# Side-chain changes in a nanobody against a ketosteroid isomerase-like protein

The nanobody covered a mixed surface on its target, a ketosteroid isomerase-like protein from Actinomycetes. Strands and loops presented leucine and phenylalanine side chains, with arginines and asparagines among them.

Target sequence: MSAEVLDLVTRWAAAEQANDAQALDALLADGFVGVGPLGFVLTREQWLVRFDNGLVNNAFVVEEPQVHEHGAAAVVVGVDAQQTTFGGRDNSGRFRLTLSAVRQETAWKIASIHLGPLQQLAG

Starting nanobody: QLQLVESGGGLVQAGGSMRLSCAASGTISNYFIGWHRQAPGKQRELVARIVGGSTDYDDSVKGRFTISRDNTKNTVYLQMNSLKVEDTAVYYCAAYGDTSGQPGYWGQGTQVTVSS

A model of the two together, with the target as the first chain:
């Protein structure tokens, strides 16, 4: 159970790093909702077209994922560390990741992604 | 390649009102749009943006400026009321991505000049 959810997260990070909308499409549940770090709410279709709209990931890693299982659902909390440009401008960052997954017949699918601020501790 | 075109700028007396428009070459609902401005000798600064179902305003314009979106016209507006000389700037429309803290696309700008 947790190993399958962690594998889903790994496959998600790989698809994002590859800028591969087709691979993402295979991972997202119907009715998927994504929320970006500024609170932008994206539909499934909007999430999938991000690369066509000018998003480029050069690195995309989920750090310290922790899985919280709730039967046929799971919540993953971790850190999204990405090197990214948007429209050719630097948009790299580290964000608080909350990812919701649901178990379908034979596979887990991503139901939602929320990226929020990751408060930087004073040095 | 998203293109943004601002319009509606010009000369206005202090206390007056003006509405800026930002037209997009793509479907504007695929992007999150904000307005920035650059006064002479100053850095470009955020004025207003639509984030999810809410708005975010610089403190200097709260209560005076309103950002809105009309998806049927593929346009974002900035209604500016109670204009002050300090609002004089070039105003830029900008588009944000999903995981972006910074805009990726900018318009060419429209001049707003507020005279006393």
């Amino acid at each position: 159970m947790s190993a399958e959810v962690l594998d889903l997260v790994t496959r998600w990070a790989a698809a994002e790093q590859a800028n591969d909308a087709q691979a993402l499409d295979a991972l997202l549940a119907d009715g998927f909702v994504g929320v970006g770090p500024l609170g932008f709410v994206l539909t499934r279709e909007q999430w999938l077209v991000r690369f066509d709209n000018g998003l480029v990931n050069n690195a995309f890693v989920v750090e310290e994922p922790q899985v919280h299982e709730h039967g046929a659902a799971a919540v993953v909390v971790g850190v999204d560390a990405q090197q990214t440009t948007f429209g050719g401008r630097d948009n790299s960052g580290r964000f608080r990741l909350t990812l919701s997954a649901v178990r379908q017949e034979t596979a887990w699918k991503i139901a939602s992604i929320h990226l929020g601020p990751l408060q930087q501790l004073a040095g | 390649q998203l293109q943004l075109v601002e319009s509606g700028g010009g000369l206005v007396q202090a206390g007056g009102s003006m509405r800026l428009s930002c037209a997009a070459s793509g479907t504007i609902s695929n992007y999150f749009i904000g307005w920035h401005r650059q006064a002479p000798g100053k850095q470009r600064e955020l004025v207003a943006r639509i984030v999810g179902g809410s708005t975010d305003y610089d403190d200097s314009v709260k209560g005076r400026f309103t950002i809105s979106r009309d998806n049927t016209k593929n346009t974002v507006y900035l209604q500016m009321n109670s204009l002050k000389v300090e609002d004089t700037a070039v105003y830029y429309c900008a588009a944000y991505g999903d995981t972006s803290g910074q805009p990726g696309y900018w318009g060419q700008g429209t001049q707003v000049t507020v005279s006393s």

At the start, binder F32, V51 and Y96 gathered around target F40, binder Y31 and Y105 lay against target F86, and binder D98 formed a salt bridge with target R50. Numbering is sequential along each chain and follows no antibody scheme.

Every structure, and every gain, loss or tie in binding, was a computational estimate rather than a measurement. Each design was built on the best one so far, called the parent sequence.

## 1. N30G, F32Y, D98W and G104A

Of the parent sequence and this variant, the better predicted binder was the parent. Tryptophan removed the charge that paired with target R50, and tyrosine added a hydroxyl to a ring lying against target F40 and L42. Either could have hurt, but no reliable pose emerged.

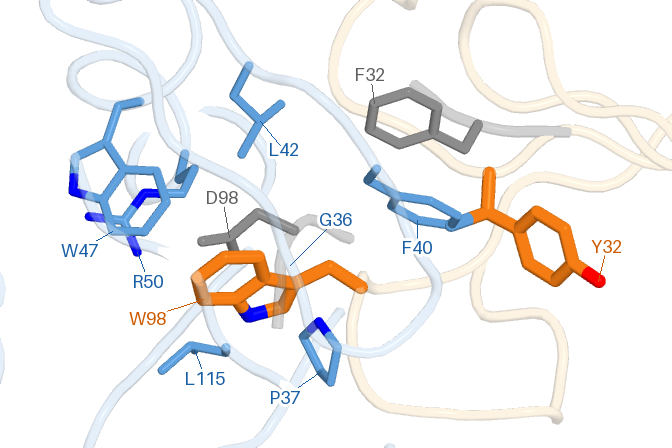
D98W and F32Y, with old side chains gray, new ones orange, and target residues including F40, L42 and R50 blue. The close-ups each come from a single predicted structure, whose polar contacts are dashed; the discussion ignores those that don't recur across predictions.

## 2. Q102I and Y105G

Consider Q102I with Y105G: the pair hurt predicted binding. Binder Y105 had rested on target F86 and G87 and hydrogen-bonded to the backbone of target N53. Glycine removed that side chain, plausibly a greater loss than replacing Q102, whose bond to target N91 involved backbone. The variant's placement was uncertain.

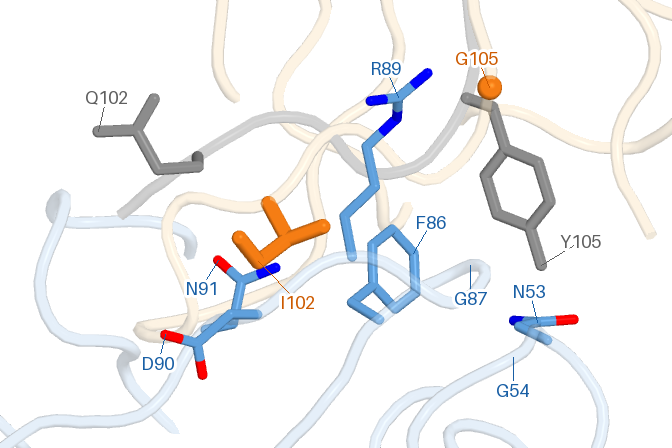
Q102I and Y105G laid onto the parent's pose, near target F86, G87 and N91.

## 3. S29A and R49K

The verdict on S29A with R49K was reduced predicted binding. The original residues had only grazed target Q46 and L38, respectively, yet the variant had no dependable pose. The contacts did not explain why.

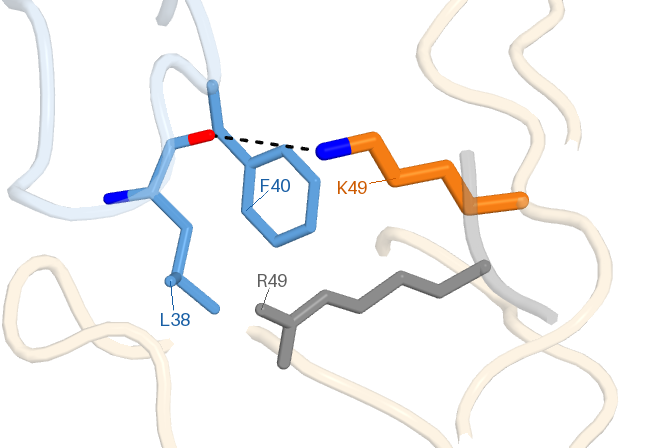
R49K beside target L38 and F40.

## 4. A95N, Y96F, S100H and G101W

Per the modelling, these CDR3 changes appeared to compromise binding. Binder Y96 had contacted target L38 and F40, and binder S100 had hydrogen-bonded to target N91. Larger residues at 100 and 101 may have crowded the loop, though no trustworthy pose confirmed this.

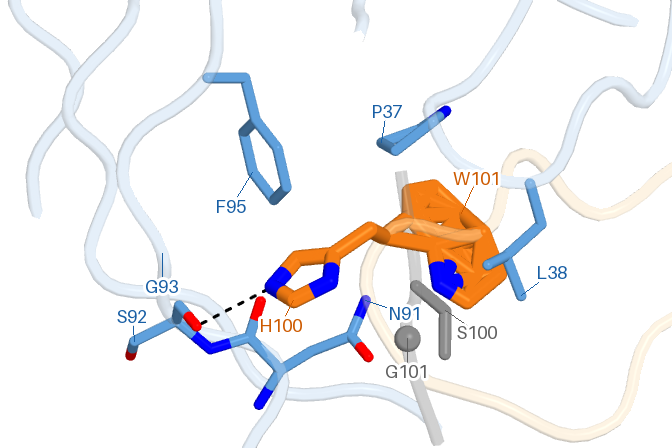
S100H and G101W near target L38, N91 and F95.

## 5. F32Y, G101P, Q102S and G104A

Judged against the parent sequence, this variant's predicted hold was looser, and its pose was unresolved. Tyrosine again added polarity to the ring facing target F40 and L42, while replacing two glycines may have restricted CDR3 near target N91 and F86.

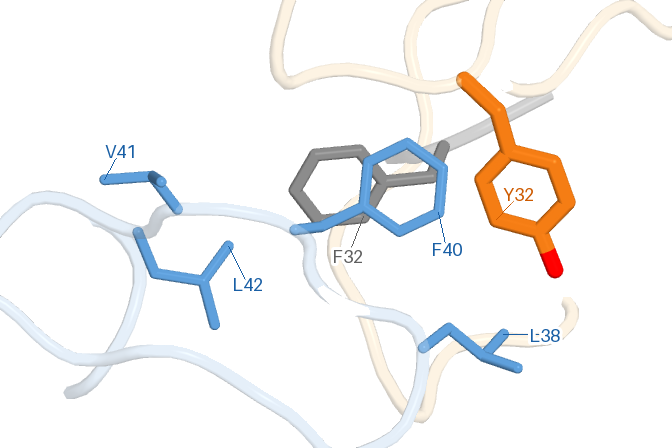
F32Y beside target L38, F40 and L42.

## 6. F32I and G101L

Between the parent sequence and the F32I, G101L variant, the better predicted binder was the variant, by far. Binder G101 had scarcely reached the target, whereas leucine nestled against target P37, L38 and F95 and made a backbone hydrogen bond to target N91. Binder I32 kept target F40 but gave up L42.

Nearby, binder T99 gained contact with target W47 and a hydrogen bond to target R50, while binder D98 lost its salt bridge and S100 its hydrogen bond. Covering a hydrophobic patch with leucine was a plausible benefit, but neither change was tested alone. Both were carried forward.

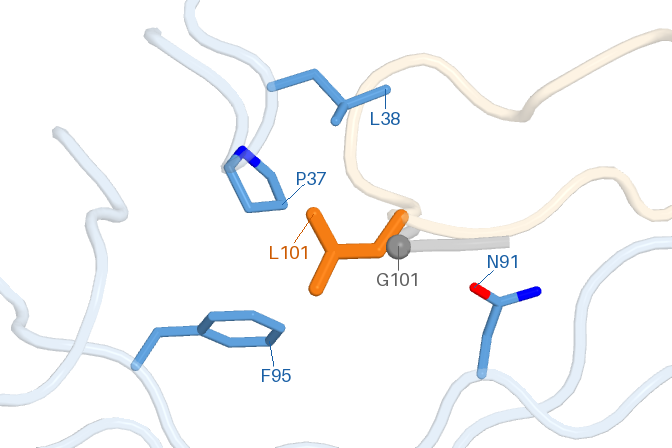
G101L with target P37, L38, N91 and F95.

## 7. T99R

Take T99R: it helped predicted binding. Threonine had sat against target W47 and R50. The longer arginine reached target L55, F60 and L115, hydrogen-bonded to target N57 and Q82, and formed a salt bridge with target E16. These partners apparently outweighed the nearby positive charge of target R50, and the change joined the parent sequence.

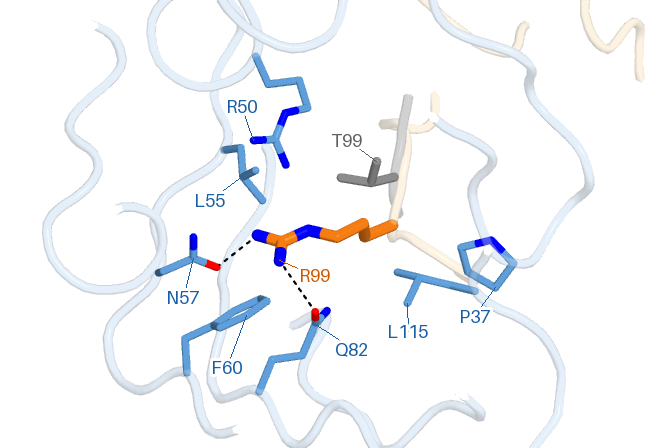
T99R among target R50, L55, N57, F60 and Q82.

## 8. N30L, I32Y, R99Y and G104A

The verdict on this set was sharply reduced predicted binding, with no reliable pose. Tyrosine could not reproduce binder R99's salt bridge, nor leucine the side-chain hydrogen bonding of binder N30, which had engaged target Q46. The other two changes could also have contributed.

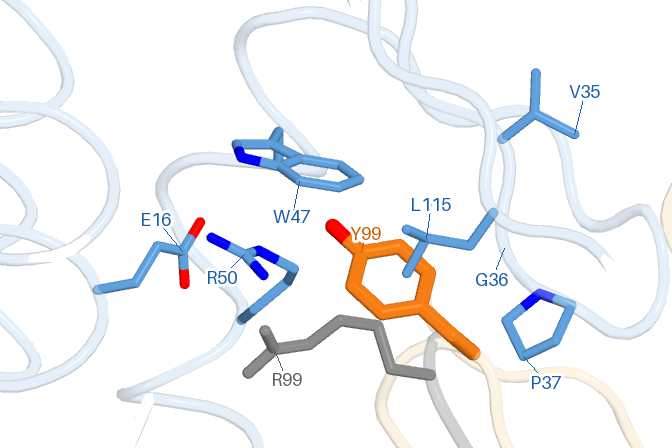
R99Y laid onto the parent's pose, near target E16, W47 and R50.

## 9. I32Y and G104A

In the computation, I32Y with G104A appeared to compromise binding severely, even with binder N30 and R99 intact. Binder I32 had fitted against target L38 and F40, and binder G104 had skimmed target F86, G87 and R89. Either site may have lacked room, but the uncertain pose left this open.

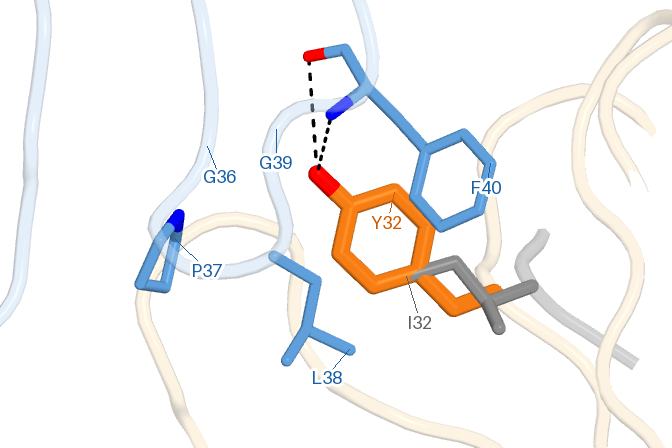
I32Y beside target L38, G39 and F40.

## 10. G97A

Compared with the parent sequence, G97A had a far looser predicted hold and no dependable placement. Glycine had only brushed target F86, so lost contacts offered no explanation. Perhaps this arrangement of CDR3 relied on glycine's backbone freedom.

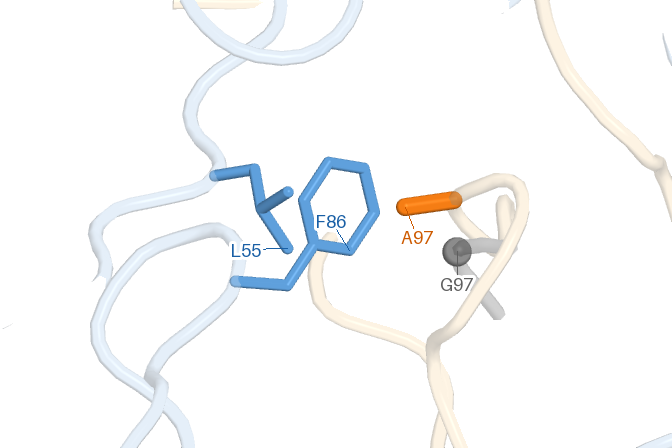
G97A near target L55 and F86.

## 11. Y31G and L101I

Of the parent sequence and this variant, the parent was much the better predicted binder. Y31G deleted a ring that lay against target N53 and F86, while L101I moved a branch point in the side chain facing target P37, L38 and F95. Losing the ring was chemically more drastic, but the effects were not separated and the pose was unresolved.

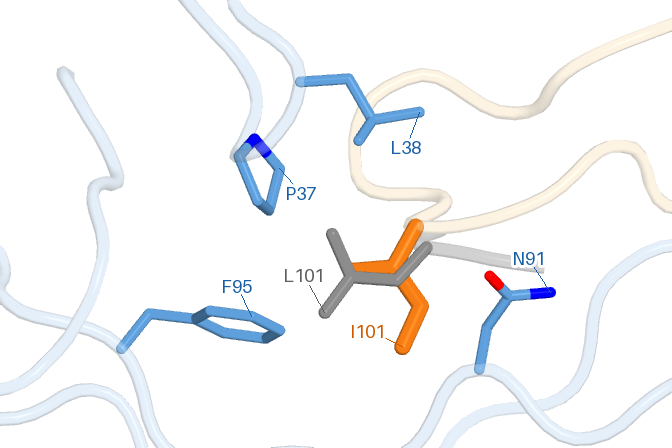
L101I with target P37, L38 and F95.

## 12. V51F, G97M, D98Q and R99T

Now consider V51F, G97M, D98Q and R99T: together they greatly helped predicted binding. Binder M97 lay across target R50, N53, L55 and F86, where glycine had offered almost nothing. Binder F51 kept valine's contact with target F40 and added Q46. Binder Q98 retained target L42 without aspartate's salt bridge, and binder T99 returned to target W47 and R50. Binder N30 and Y31 also gained hydrogen bonds to target N53.

Methionine was accepted where alanine had failed, so size alone could not explain design 10. The accompanying changes may have let CDR3 settle differently. All four were carried forward.

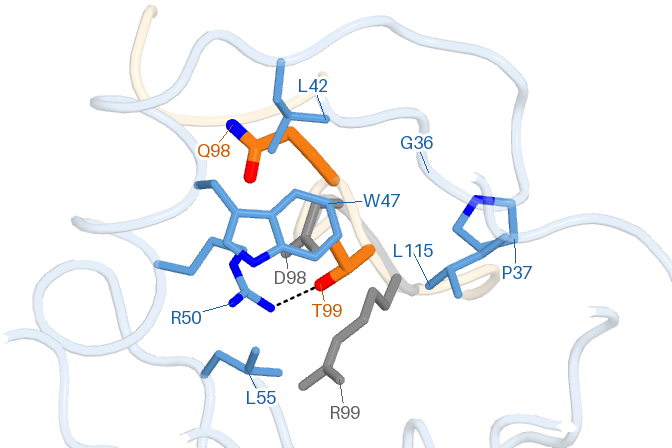
R99T and D98Q near target L42, W47 and R50.

## 13. Q102H

The verdict on Q102H was essentially unchanged predicted binding. Histidine gained packing and a backbone hydrogen bond at target N91, which glutamine had hardly touched. Binder L101 also gained a bond to that residue while S100 lost one, suggesting an even trade. The parent sequence stayed.

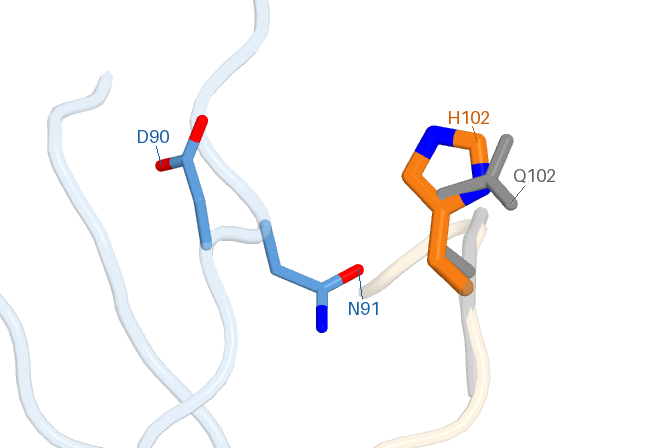
Q102H beside target D90 and N91.

## 14. F51D

Per the prediction, F51D appeared to weaken binding. Aspartate still met target F40 but no longer Q46, and binder N30 and S100 lost hydrogen bonds. A carboxylate is costly to strip of water and probably suited target F40 less well than another ring did.

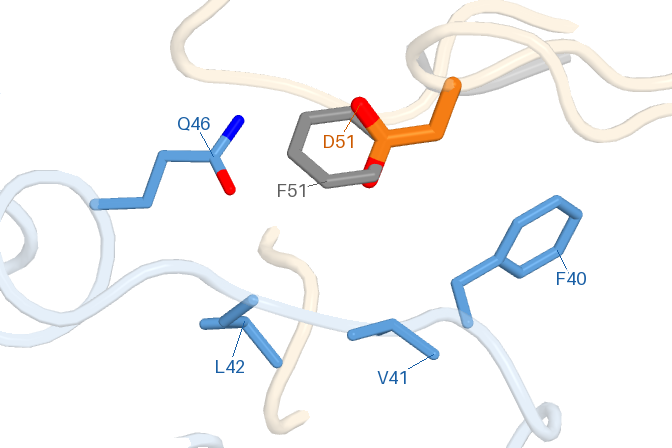
F51D near target F40, L42 and Q46.

## 15. N30S, D56G, T99S and Y105T

Judged against the parent sequence, this variant's modelled grip was looser. Binder S99 kept the hydrogen bond to target R50 but lost threonine's packing against target W47 and R50. Binder S30 lost the bond to target N53, T105 no longer covered target F86, and G56 gave up a marginal contact. Smaller side chains seemed to thin the interface in several places.

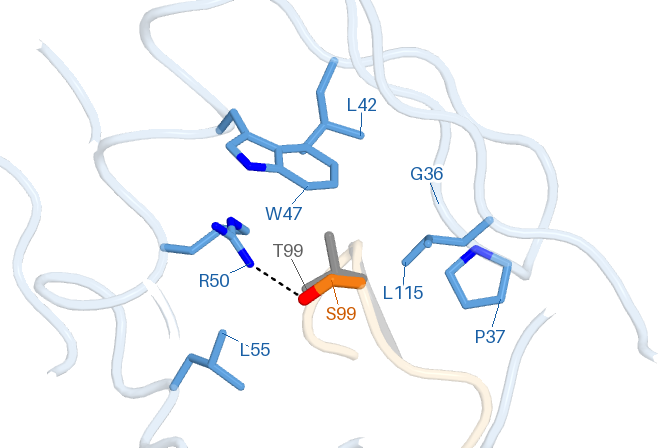
T99S near target W47 and R50.

## 16. G104L

Of the parent sequence and G104L, the parent was by far the better predicted binder. Leucine kept the backbone hydrogen bond to target R89 and added contact with target F86, but binder Y31 and M97 both lost target N53. The extra bulk probably displaced its neighbours, so a local gain came at a wider cost.

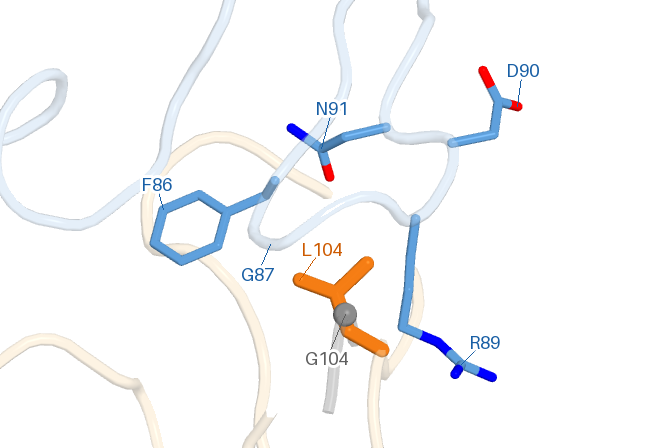
G104L beside target F86, G87 and R89.

## 17. Q98D and T99F

Turn to Q98D with T99F: the pair hurt predicted binding. Aspartate left target L42 and hydrogen-bonded to the backbone of target L38, G39 and F40. Phenylalanine reached target E16, L55, F60, Q82 and L115, but threonine's bond to target R50 disappeared, as did binder N30's contacts with target N53. Those losses, or burial of charged groups, may have outweighed the added contacts.

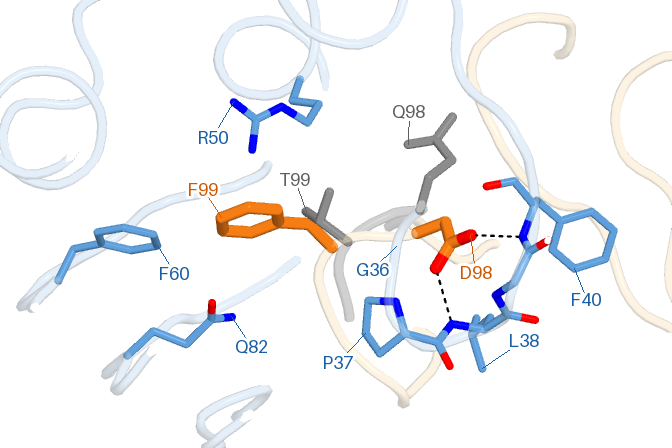
T99F and Q98D among target L38, F40, R50, F60 and Q82.

## 18. T55I

For T55I, the verdict was about the same predicted binding. Both side chains merely skirted target F40, so added hydrophobicity presumably had little to act on. The change was not kept.

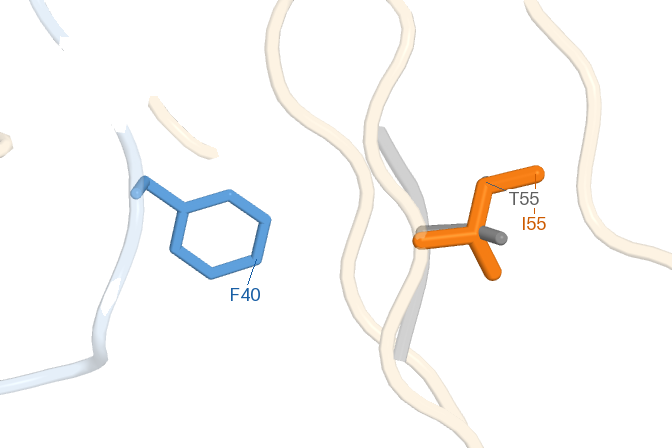
T55I near target F40.

## 19. R49K, F51W, Y96F and T99V

As modelled, these changes appeared to compromise binding badly. Binder positions 49 and 96 both lost target L38, and position 51 lost target Q46. Valine touched more hydrophobic surface than threonine but lacked the hydroxyl to bond with target R50. Individually conservative changes may have added up to a large loss.

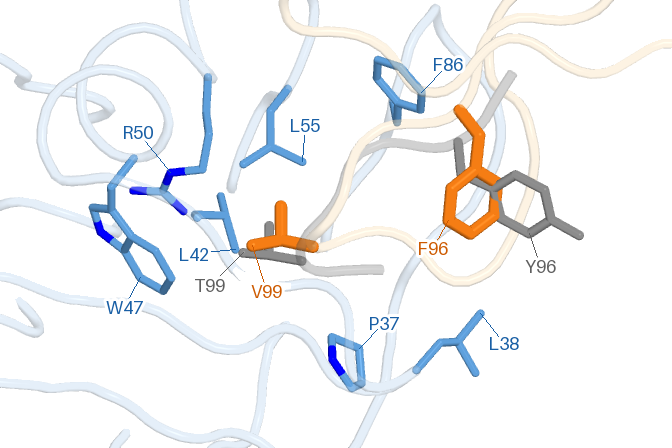
T99V and Y96F near target L38, L42, W47 and R50.

## What the predictions favored

Design 12 was best overall, with far better predicted binding than the start. It carried F32I, V51F, G97M, D98Q and G101L, with position 99 back at threonine.

Final nanobody: QLQLVESGGGLVQAGGSMRLSCAASGTISNYIIGWHRQAPGKQRELVARIFGGSTDYDDSVKGRFTISRDNTKNTVYLQMNSLKVEDTAVYYCAAYMQTSLQPGYWGQGTQVTVSS

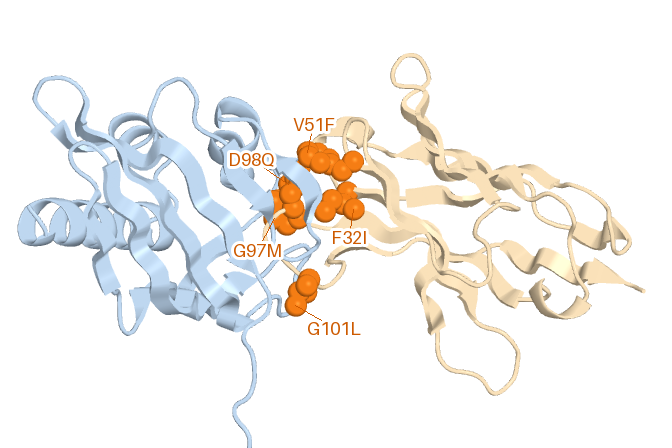
The final complex, with the target pale blue, the binder pale orange and side chains that differ from the start as orange spheres.

The predictions favored broad hydrophobic coverage: binder I32 and F51 on target F40, binder L101 on target P37, L38 and F95, and binder M97, Y31 and Y105 around target F86. Binder R49 and Y96 also covered target L38. Most of these preferences came from grouped changes, so individual contributions remained uncertain.

They also favored hydrogen bonds from binder N30 and Y31 to target N53, and a residue at binder position 99 whose side chain both packed and hydrogen-bonded. Arginine outperformed threonine there in an earlier parent, but the best combination used threonine beside M97 and a neutral Q98.

On the binder, the predictions disfavored aspartate at 51, leucine in place of glycine at 104, and alanine at 97 in the R99 background. Combinations that removed the rings at 31 or 105, or paired Y32 with A104, also fared poorly. Extra contacts alone were no guarantee of better predicted binding, particularly when the hold on target N53 loosened.